The target is a transcriptional regulator from Bacteroidales, an AbiEi antitoxin of a type IV toxin–antitoxin system. Its site combines a largely nonpolar patch of proline, tryptophan and isoleucine with loops and strands rich in arginine and lysine.

Target sequence: MGSQINLLQVVLSSPRTVFTIQSLLMLSGLDDSKRITKSLHYYTNDGKILNPRRGIYTKLKYDVQEMACSLFRPSYISMEYVLQRAGVVFQWDDSITCISYLSRTVEIDNRLYQYRKINPELWIGMEGIEQRDNIAIAIPERAFLDMMYLSSGNCYFDNLRPLSVKIIRELLPLYRSTKLNERVSKLLNIKL

The binder is a 64-residue miniprotein with two helices.

Starting sequence: MSLPAVSEEVLRGFIKFLKSKGLDNFDTDVPDSEEIIDRKEAAEEEFVAAFDKEQYEKWKRENQ

Predicted structure:
């Protein structure tokens, strides 16, 4: 049985919705990336999968959080996206905000994926960042601090009650910034 | 089979890789030029492809 692996079936049967060539090698059991690339090209041209960025392939209906964490690696979802869902900021849009090694905005399927640069040495330990398979997403306190750190002054928050002062205190040293400490202390009316 | 989206090992390797290419300006207050951003993206593509391949080969050896 010199079986030919059906790469489309591998994709469609996976719980993931966003793939790299290497993740497809692992899922398919194939060891020839050239064969995988040919199949991906064929199915992309046939409209069965998407190729939104070189090296990244997706189902036609894909998880936007998986997409956000795959467009630039390493990265994690943070800032407004997280704070909106935590009830800290009430204004909604469908853009996804992330932290990475660069600042760039990408539009895929009428959705903005926004990346802001923070020195990776400041998030190397992944404190306050939850990981599930190919998704990494900040807890609300980390997202709050990322946003405060990047904005240098003018942040607006509708509701600070969901944020744990204890967790904020634990995460603040990661940023190595007395300016951030002062701004957070003033905003939350606490001593650090 | 599951590779984390971000891990300390990945971050350390990527920081080292960017430094080796002279692409290690991470100061939030100093924006990268479009050329530097393009070079960082190209470096990421190279790093991710090599890292994912290395992790796959390790997994393959450990799982027969």
């Amino acid at each position: 049985m010199g079986s030919q692996i059906n790469l489309l079936q591998v994709v469609l049967s996976s719980p993931r919705t966003v793939f790299t060539i290497q993740s497809l090698l692992m899922l398919s059991g194939l060891d020839d990336s050239k064969r995988i690339t040919k199949s991906l090209h064929y199915y992309t041209n046939d409209g069965k999968i998407l190729n939104p960025r070189r090296g990244i392939y997706t189902k036609l209906k894909y998880d936007v959080q998986e997409m956000a964490c795959s467009l630039f690696r390493p990265s994690y979802i943070s800032m407004e996206y997280v704070l909106q869902r935590a009830g800290v900021v009430f204004q909604w849009d469908d853009s996804i905000t992330c932290i990475s090694y660069l600042s760039r905005t990408v539009e895929i399927d009428n959705r903005l994926y926004q990346y802001r640069k923070i020195n990776p040495e400041l998030w190397i330990g992944m404190e306050g960042i939850e990981q599930r398979d190919n998704i990494a997403i900040a807890i609300p306190e980390r997202a709050f601090l990322d946003m405060m750190y990047l904005s240098s002054g003018n942040c607006y928050f509708d509701n600070l009650r969901p944020l744990s002062v204890k967790i904020i205190r634990e995460l603040l040293p990661l940023y190595r910034s007395t300016k951030l400490n002062e701004r957070v202390s003033k905003l939350l009316n606490i001593k650090l | 089979m599951s590779l984390p989206a971000v891990s300390e090992e990945v971050l350390r390797g990527f920081i080292k890789f960017l430094k080796s290419k002279g692409l290690d300006n991470f100061d939030t207050d100093v924006p990268d030029s479009e050329e530097i951003i393009d070079r960082k993206e190209a470096a990421e593509e190279e790093f991710v492809a090599a890292f994912d391949k290395e992790q796959y080969e390790k997994w393959k050896r450990e799982n027969q």

Binder helix 1 lies against the target's nonpolar patch, formed by Pro74, Pro120, Trp123 and Ile124. The connecting loop passes target Lys117, and helix 2 presents acidic side chains to target Arg53, Arg54, Arg73 and Arg104. Every structure and outcome here reflects a computed view of the interface rather than a laboratory measurement.

## Round 1: Position 41

E41D decreases predicted affinity relative to the starting design, which remains the running best. Binder Glu41 forms salt bridges with target Arg53 and Arg104 while packing against Phe72, Leu102 and Arg104. Aspartate, one methylene shorter, keeps the bridges but loses the packing. The position therefore seems to need reach as well as charge.

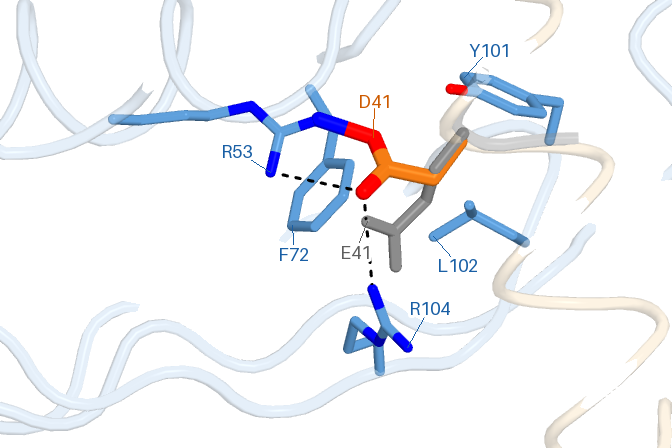
E41D, with the old side chain in gray, the new one in orange, and target Arg53, Phe72, Leu102 and Arg104 in blue. Here and below, any dashes link polar atoms that lie close in one sampled model; the description keeps to bonds found in a majority of the models.

## Round 2: Positions 5, 6, 25 and 40

With A5M, V6S, N25Q and K40Q, predicted affinity decreases. Binder Ala5 and Val6 hold the N-terminal loop through backbone hydrogen bonds to target Asp133 and Gln131, and the valine rests on a surface that includes target Trp123 and Met126. Neither replacement keeps a stable contact, whereas binder Gln40 still meets target Tyr101. A loosened loop is the likely cause, though no mutation is isolated.

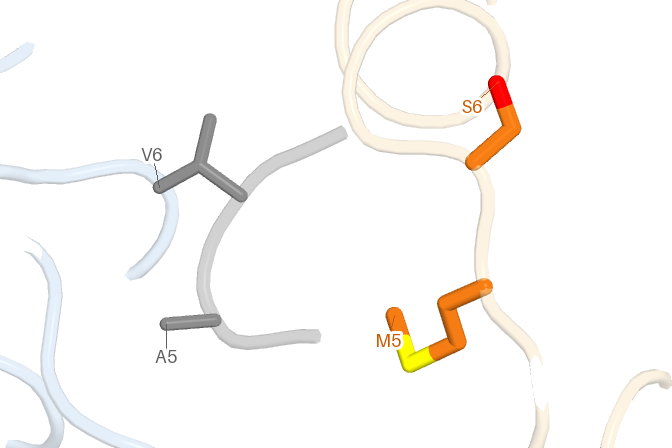
V6S and A5M, with the old binder laid onto the new pose.

## Round 3: Positions 8, 11, 18 and 34

E8Q, L11F, L18K and E34D bring a large decrease in predicted affinity. In the running best, binder Leu11 sits among target Pro74, Trp123 and Ile124, and binder Glu34 pairs with target Arg104. Phenylalanine may be too bulky for the leucine's place, but the variant cannot be positioned reliably, so no new contacts are available to test the idea.

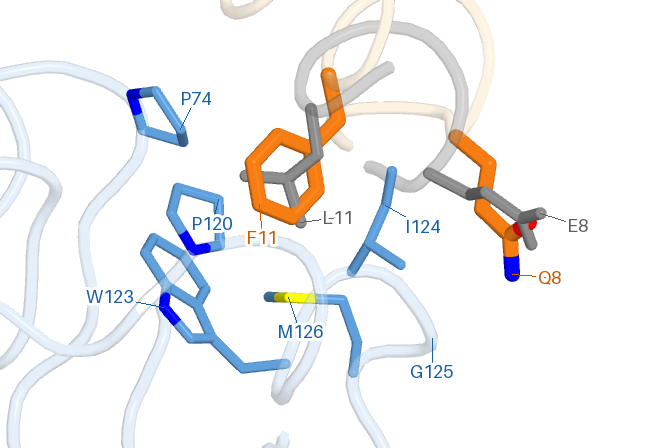
L11F and E8Q, with target Pro74, Pro120, Trp123 and Ile124.

## Round 4: Positions 4, 11, 34 and 48

Under P4V, L11E, E34A and V48A, predicted affinity decreases sharply. Binder Glu11 still touches target Pro74 and Ile124 but loses Trp123, and a carboxylate is probably costly to strip of water in such nonpolar surroundings. The alanines also remove a salt bridge to target Arg104 and packing against Arg73, so the penalty may be shared.

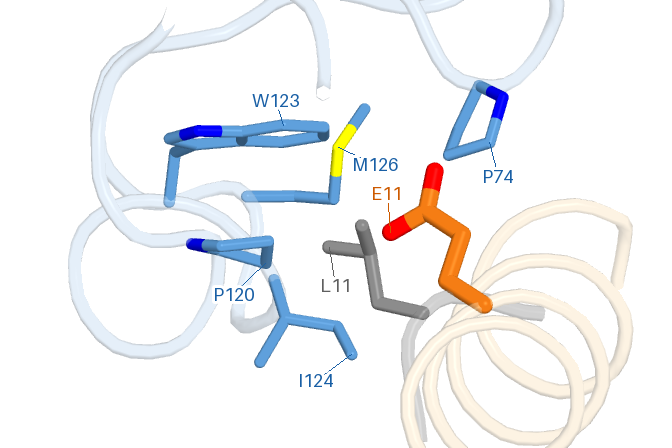
L11E beside target Pro74, Trp123 and Ile124.

## Round 5: Position 26

F26D on its own decreases predicted affinity. The ring of binder Phe26, in the connecting loop, covers target Asn119 and Pro120, while aspartate reaches only Asn119. Aromatic faces pack well against proline, and a small charged group is presumably a poor substitute.

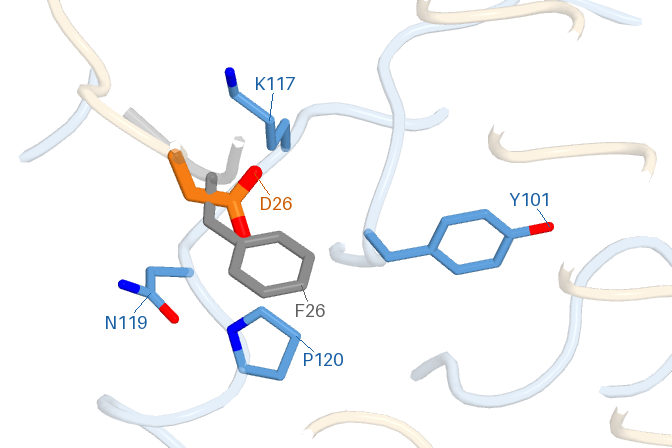
F26D near target Tyr101, Asn119 and Pro120.

## Round 6: Positions 2, 14, 28 and 52

Combining S2N, F14Y, T28Q and D52Y decreases predicted affinity. Binder Tyr52 trades the aspartate's salt bridge with target Arg73 for contact with Met26, and binder Asn2 lacks the serine's hydrogen bond to target Asp133. Binder Tyr14 packs much as phenylalanine does. A new hydrogen bond from binder Gln28 to target Tyr149 is among the gains, which apparently fall short of the losses.

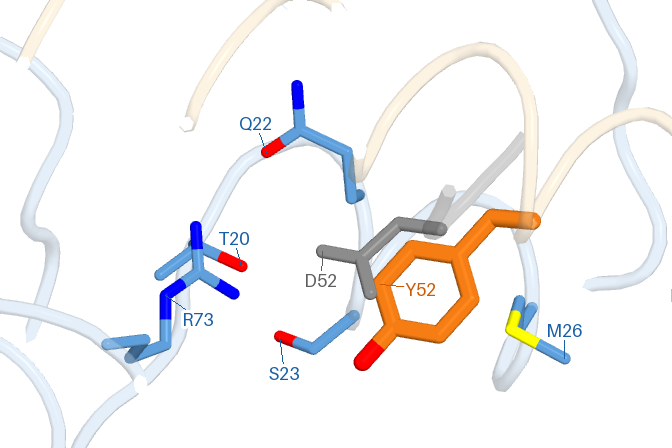
D52Y with target Gln22, Met26 and Arg73.

## Round 7: Position 15

I15M leaves predicted affinity about the same and is not carried forward. Like isoleucine, methionine lies against target Pro120 and Glu121, suggesting that this helix 1 position accepts either nonpolar shape. The salt bridge from binder Lys19 to target Glu121 disappears without evident cost.

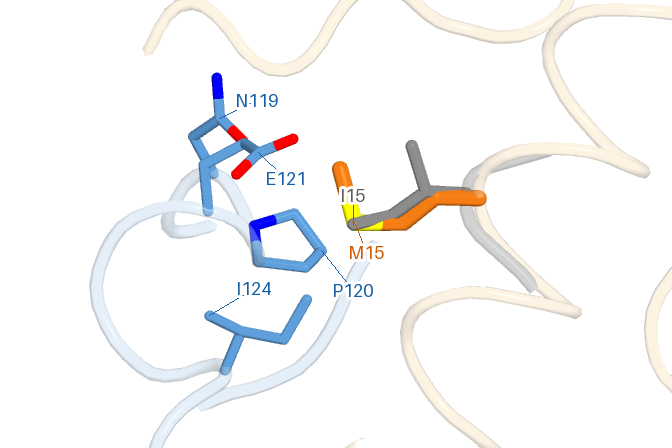
I15M next to target Pro120, Glu121 and Ile124.

## Round 8: Positions 28, 40, 45 and 53

T28S, K40Y, E45K and K53T together decrease predicted affinity greatly. Binder Lys45 gives up the glutamate's salt bridge to target Arg54 and puts a positive charge near Arg53. Binder Ser28 gains a hydrogen bond to the backbone of target Lys117, but binder Asp27 and Val30 lose their backbone bonds to that residue. The disturbed loop may matter, so charge reversal cannot be assumed to be the cause.

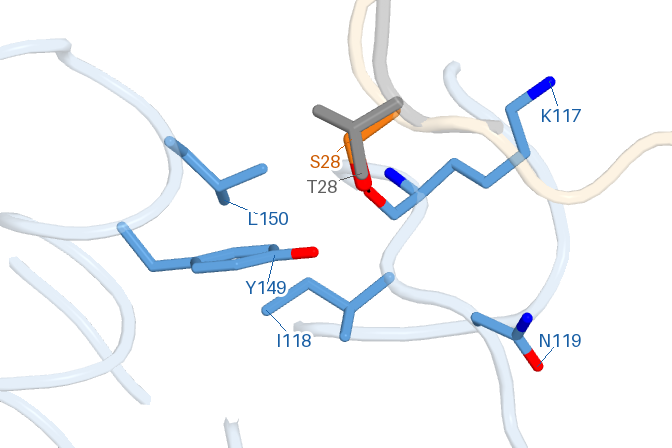
T28S with target Lys117, Ile118, Tyr149 and Leu150.

## Round 9: Positions 8, 11, 26 and 32

The set E8Y, L11F, F26I and D32F produces a steep decrease in predicted affinity. It replaces the binder's ring against target Pro120, removes the acid paired with target Lys117 and enlarges binder residue 11. No dependable binding geometry emerges. The parallel with round 3 casts suspicion on L11F without proving it responsible.

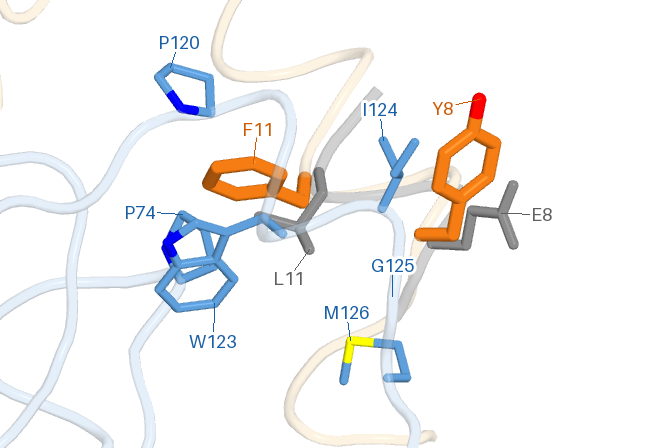
L11F and E8Y, with target Pro74, Trp123, Ile124 and Met126.

## Round 10: Positions 14, 52, 53 and 59

After F14I, D52N, K53H and W59L, predicted affinity is essentially unchanged, and the running best stands. Binder Ile14 keeps target Pro74 but loses Tyr101, which binder Leu18 now contacts. Binder Asn52 hydrogen-bonds to target Gln22 in place of the Arg73 salt bridge, and binder Leu59 lacks the tryptophan's contact with target Met26. These interactions seem replaceable, so the lost Arg73 bridge alone is unlikely to explain round 6.

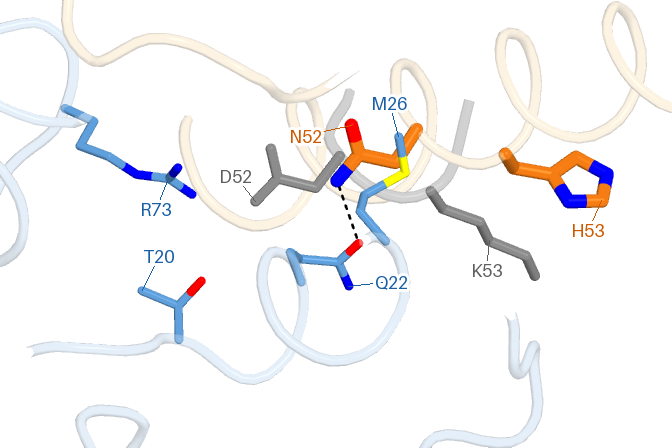
D52N and K53H near target Gln22, Met26 and Arg73.

## Round 11: Positions 26, 37, 38 and 60

With F26Y, I37H, D38I and K60L, predicted affinity decreases by a wide margin. Binder Tyr26 preserves the ring's contacts and adds target Tyr101, while binder His37 bonds to the backbone of target Ser103. However, the salt bridges from binder Asp38 to target Arg104 and from binder Lys60 to target Asp31 vanish. Their loss is one plausible contributor.

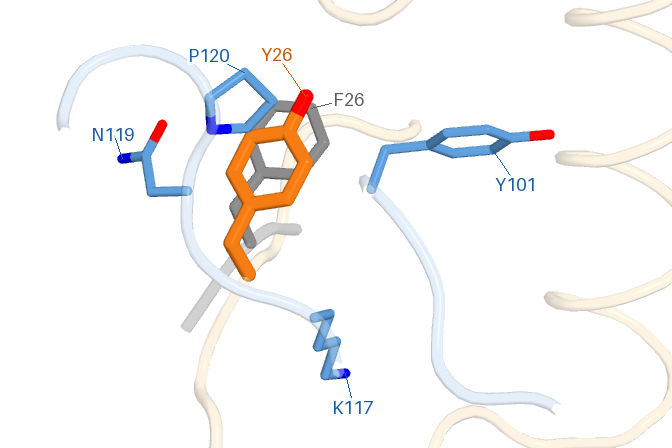
F26Y beside target Tyr101, Asn119 and Pro120.

## Round 12: Position 56

Y56L makes no appreciable difference to predicted affinity and is not kept. Late in helix 2, leucine covers target Leu25 and Met26 as tyrosine does, but cannot hydrogen-bond to the backbone of target Leu30. Nonpolar contact appears sufficient here.

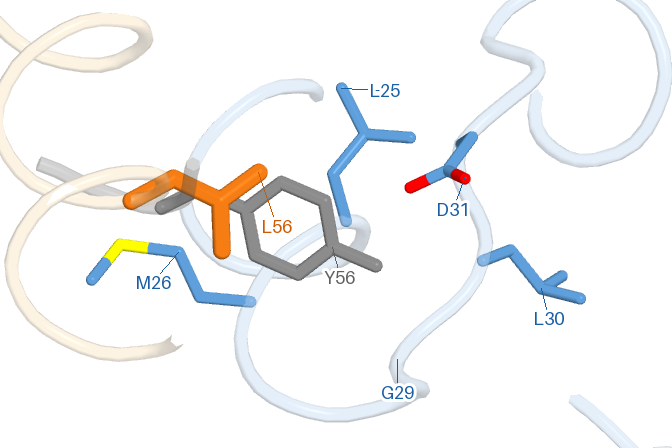
Y56L with target Leu25, Met26 and Leu30.

## Round 13: Positions 2, 3, 26 and 44

S2Q, L3F, F26W and E44M hold predicted affinity roughly level, so the starting design is still the running best. Binder Trp26 spans target Tyr101, Asn119 and Pro120, consistent with a place suited to aromatic rings. Binder Met44 retains packing against target Phe72 and Tyr101 without the glutamate's hydrogen bonds. Near the N-terminus, binder Gln2 lets go of target Asp133 while binder Phe3 meets target Met26. Gains and losses may cancel.

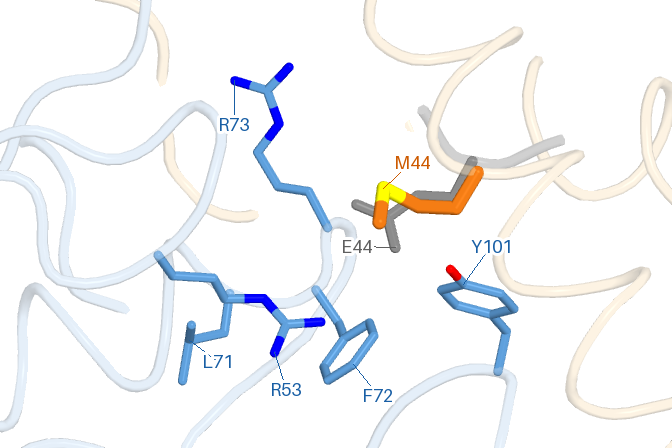
E44M among target Phe72, Arg73 and Tyr101.

## Round 14: Position 11

L11V increases predicted affinity greatly, and this variant becomes the running best. Valine keeps the leucine's contacts with target Pro74, Trp123 and Ile124 and adds Pro120. Elsewhere, binder Ile15 reaches target Ile124, and binder Thr28 engages target Ile118 and the backbone of Asn119.

A shorter side chain can thus accompany more extensive contact. Valine probably lets helix 1 and the following loop settle more snugly, a reading that also fits the decreases seen in variants carrying bulky phenylalanine or charged glutamate here.

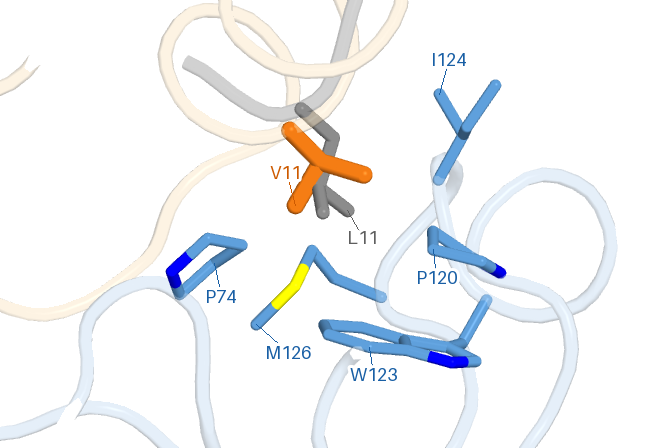
L11V among target Pro74, Pro120, Trp123 and Ile124.

## Round 15: Position 44

Added to the Val11 design, E44A leaves predicted affinity about where it is, and the running best does not change. Binder Glu44 hydrogen-bonds to target Tyr101 and the backbone of Arg73, and also lies against Phe72. Alanine retains only packing with Tyr101. The glutamate's bonds may do little more than repay the cost of removing its charge from water.

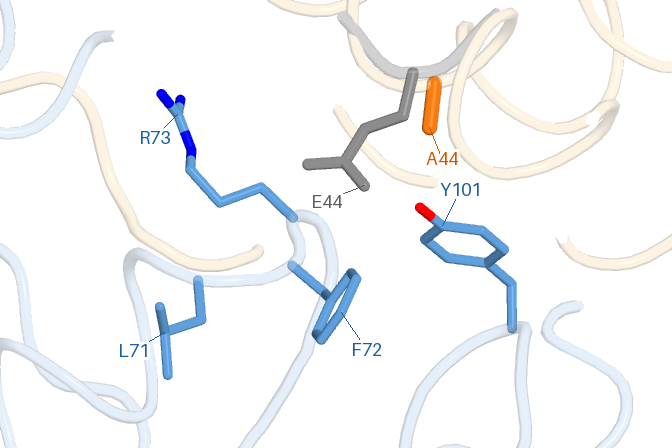
E44A with target Phe72, Arg73 and Tyr101.

## Round 16: Positions 18, 28, 44 and 45

When L18M, T28P, E44A and E45R are added to the Val11 design, predicted affinity increases, and all four are carried forward. Binder Pro28 exchanges the threonine's contacts with target Ile118, Asn119 and Tyr149 for packing against Lys117 and Leu150, and its ring may stiffen the loop. Binder Met18 makes no lasting target contact, and E44A is neutral by itself.

Binder Arg45 loses the salt bridge to target Arg54 and sits near both Arg53 and Arg54, an apparent repulsion that does not explain the gain. No single mutation can be given the credit.

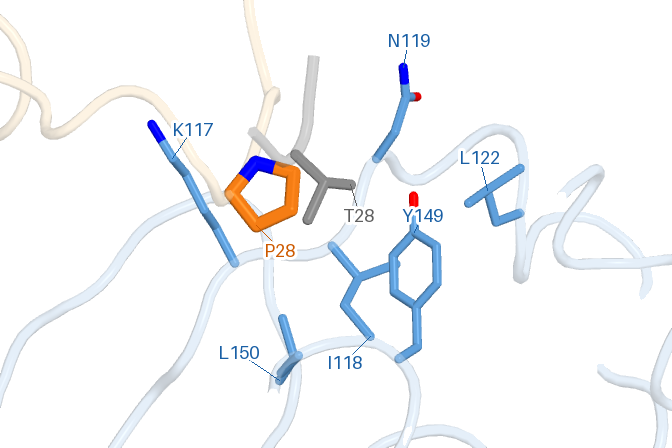
T28P with target Lys117, Ile118, Tyr149 and Leu150.

## What the target wants

The best design overall carries L11V, L18M, T28P, E44A and E45R. Its interface is modelled with confidence, and its predicted affinity is far above that of the start.

Final sequence: MSLPAVSEEVVRGFIKFMKSKGLDNFDPDVPDSEEIIDRKEAAAREFVAAFDKEQYEKWKRENQ

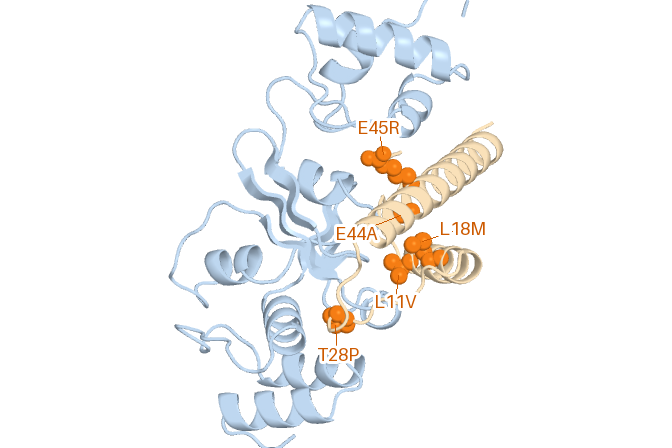
The whole final complex, with the target in pale blue, the binder in pale orange and the side chains that differ from the start as orange spheres.

The predictions most clearly favor a compact nonpolar side chain at binder position 11, with valine set against target Pro120, Trp123 and Ile124 and supported by nonpolar residues at binder positions 14 and 15. Single mutations also favor an aromatic ring over aspartate at position 26, beside target Pro120, and glutamate over aspartate at position 41, between target Arg53 and Arg104.

Combined mutations give weaker support for keeping binder Ala5 and Val6, an acid at position 38 facing target Arg104, and a Pro28 loop whose backbone bonds to target Lys117. Binder positions 44, 52, 56 and 59 tolerate some change, and position 45 need not be acidic. The predictions argue against bulk or charge at position 11, aspartate at 26 or 41, and changes that release either loop from the target.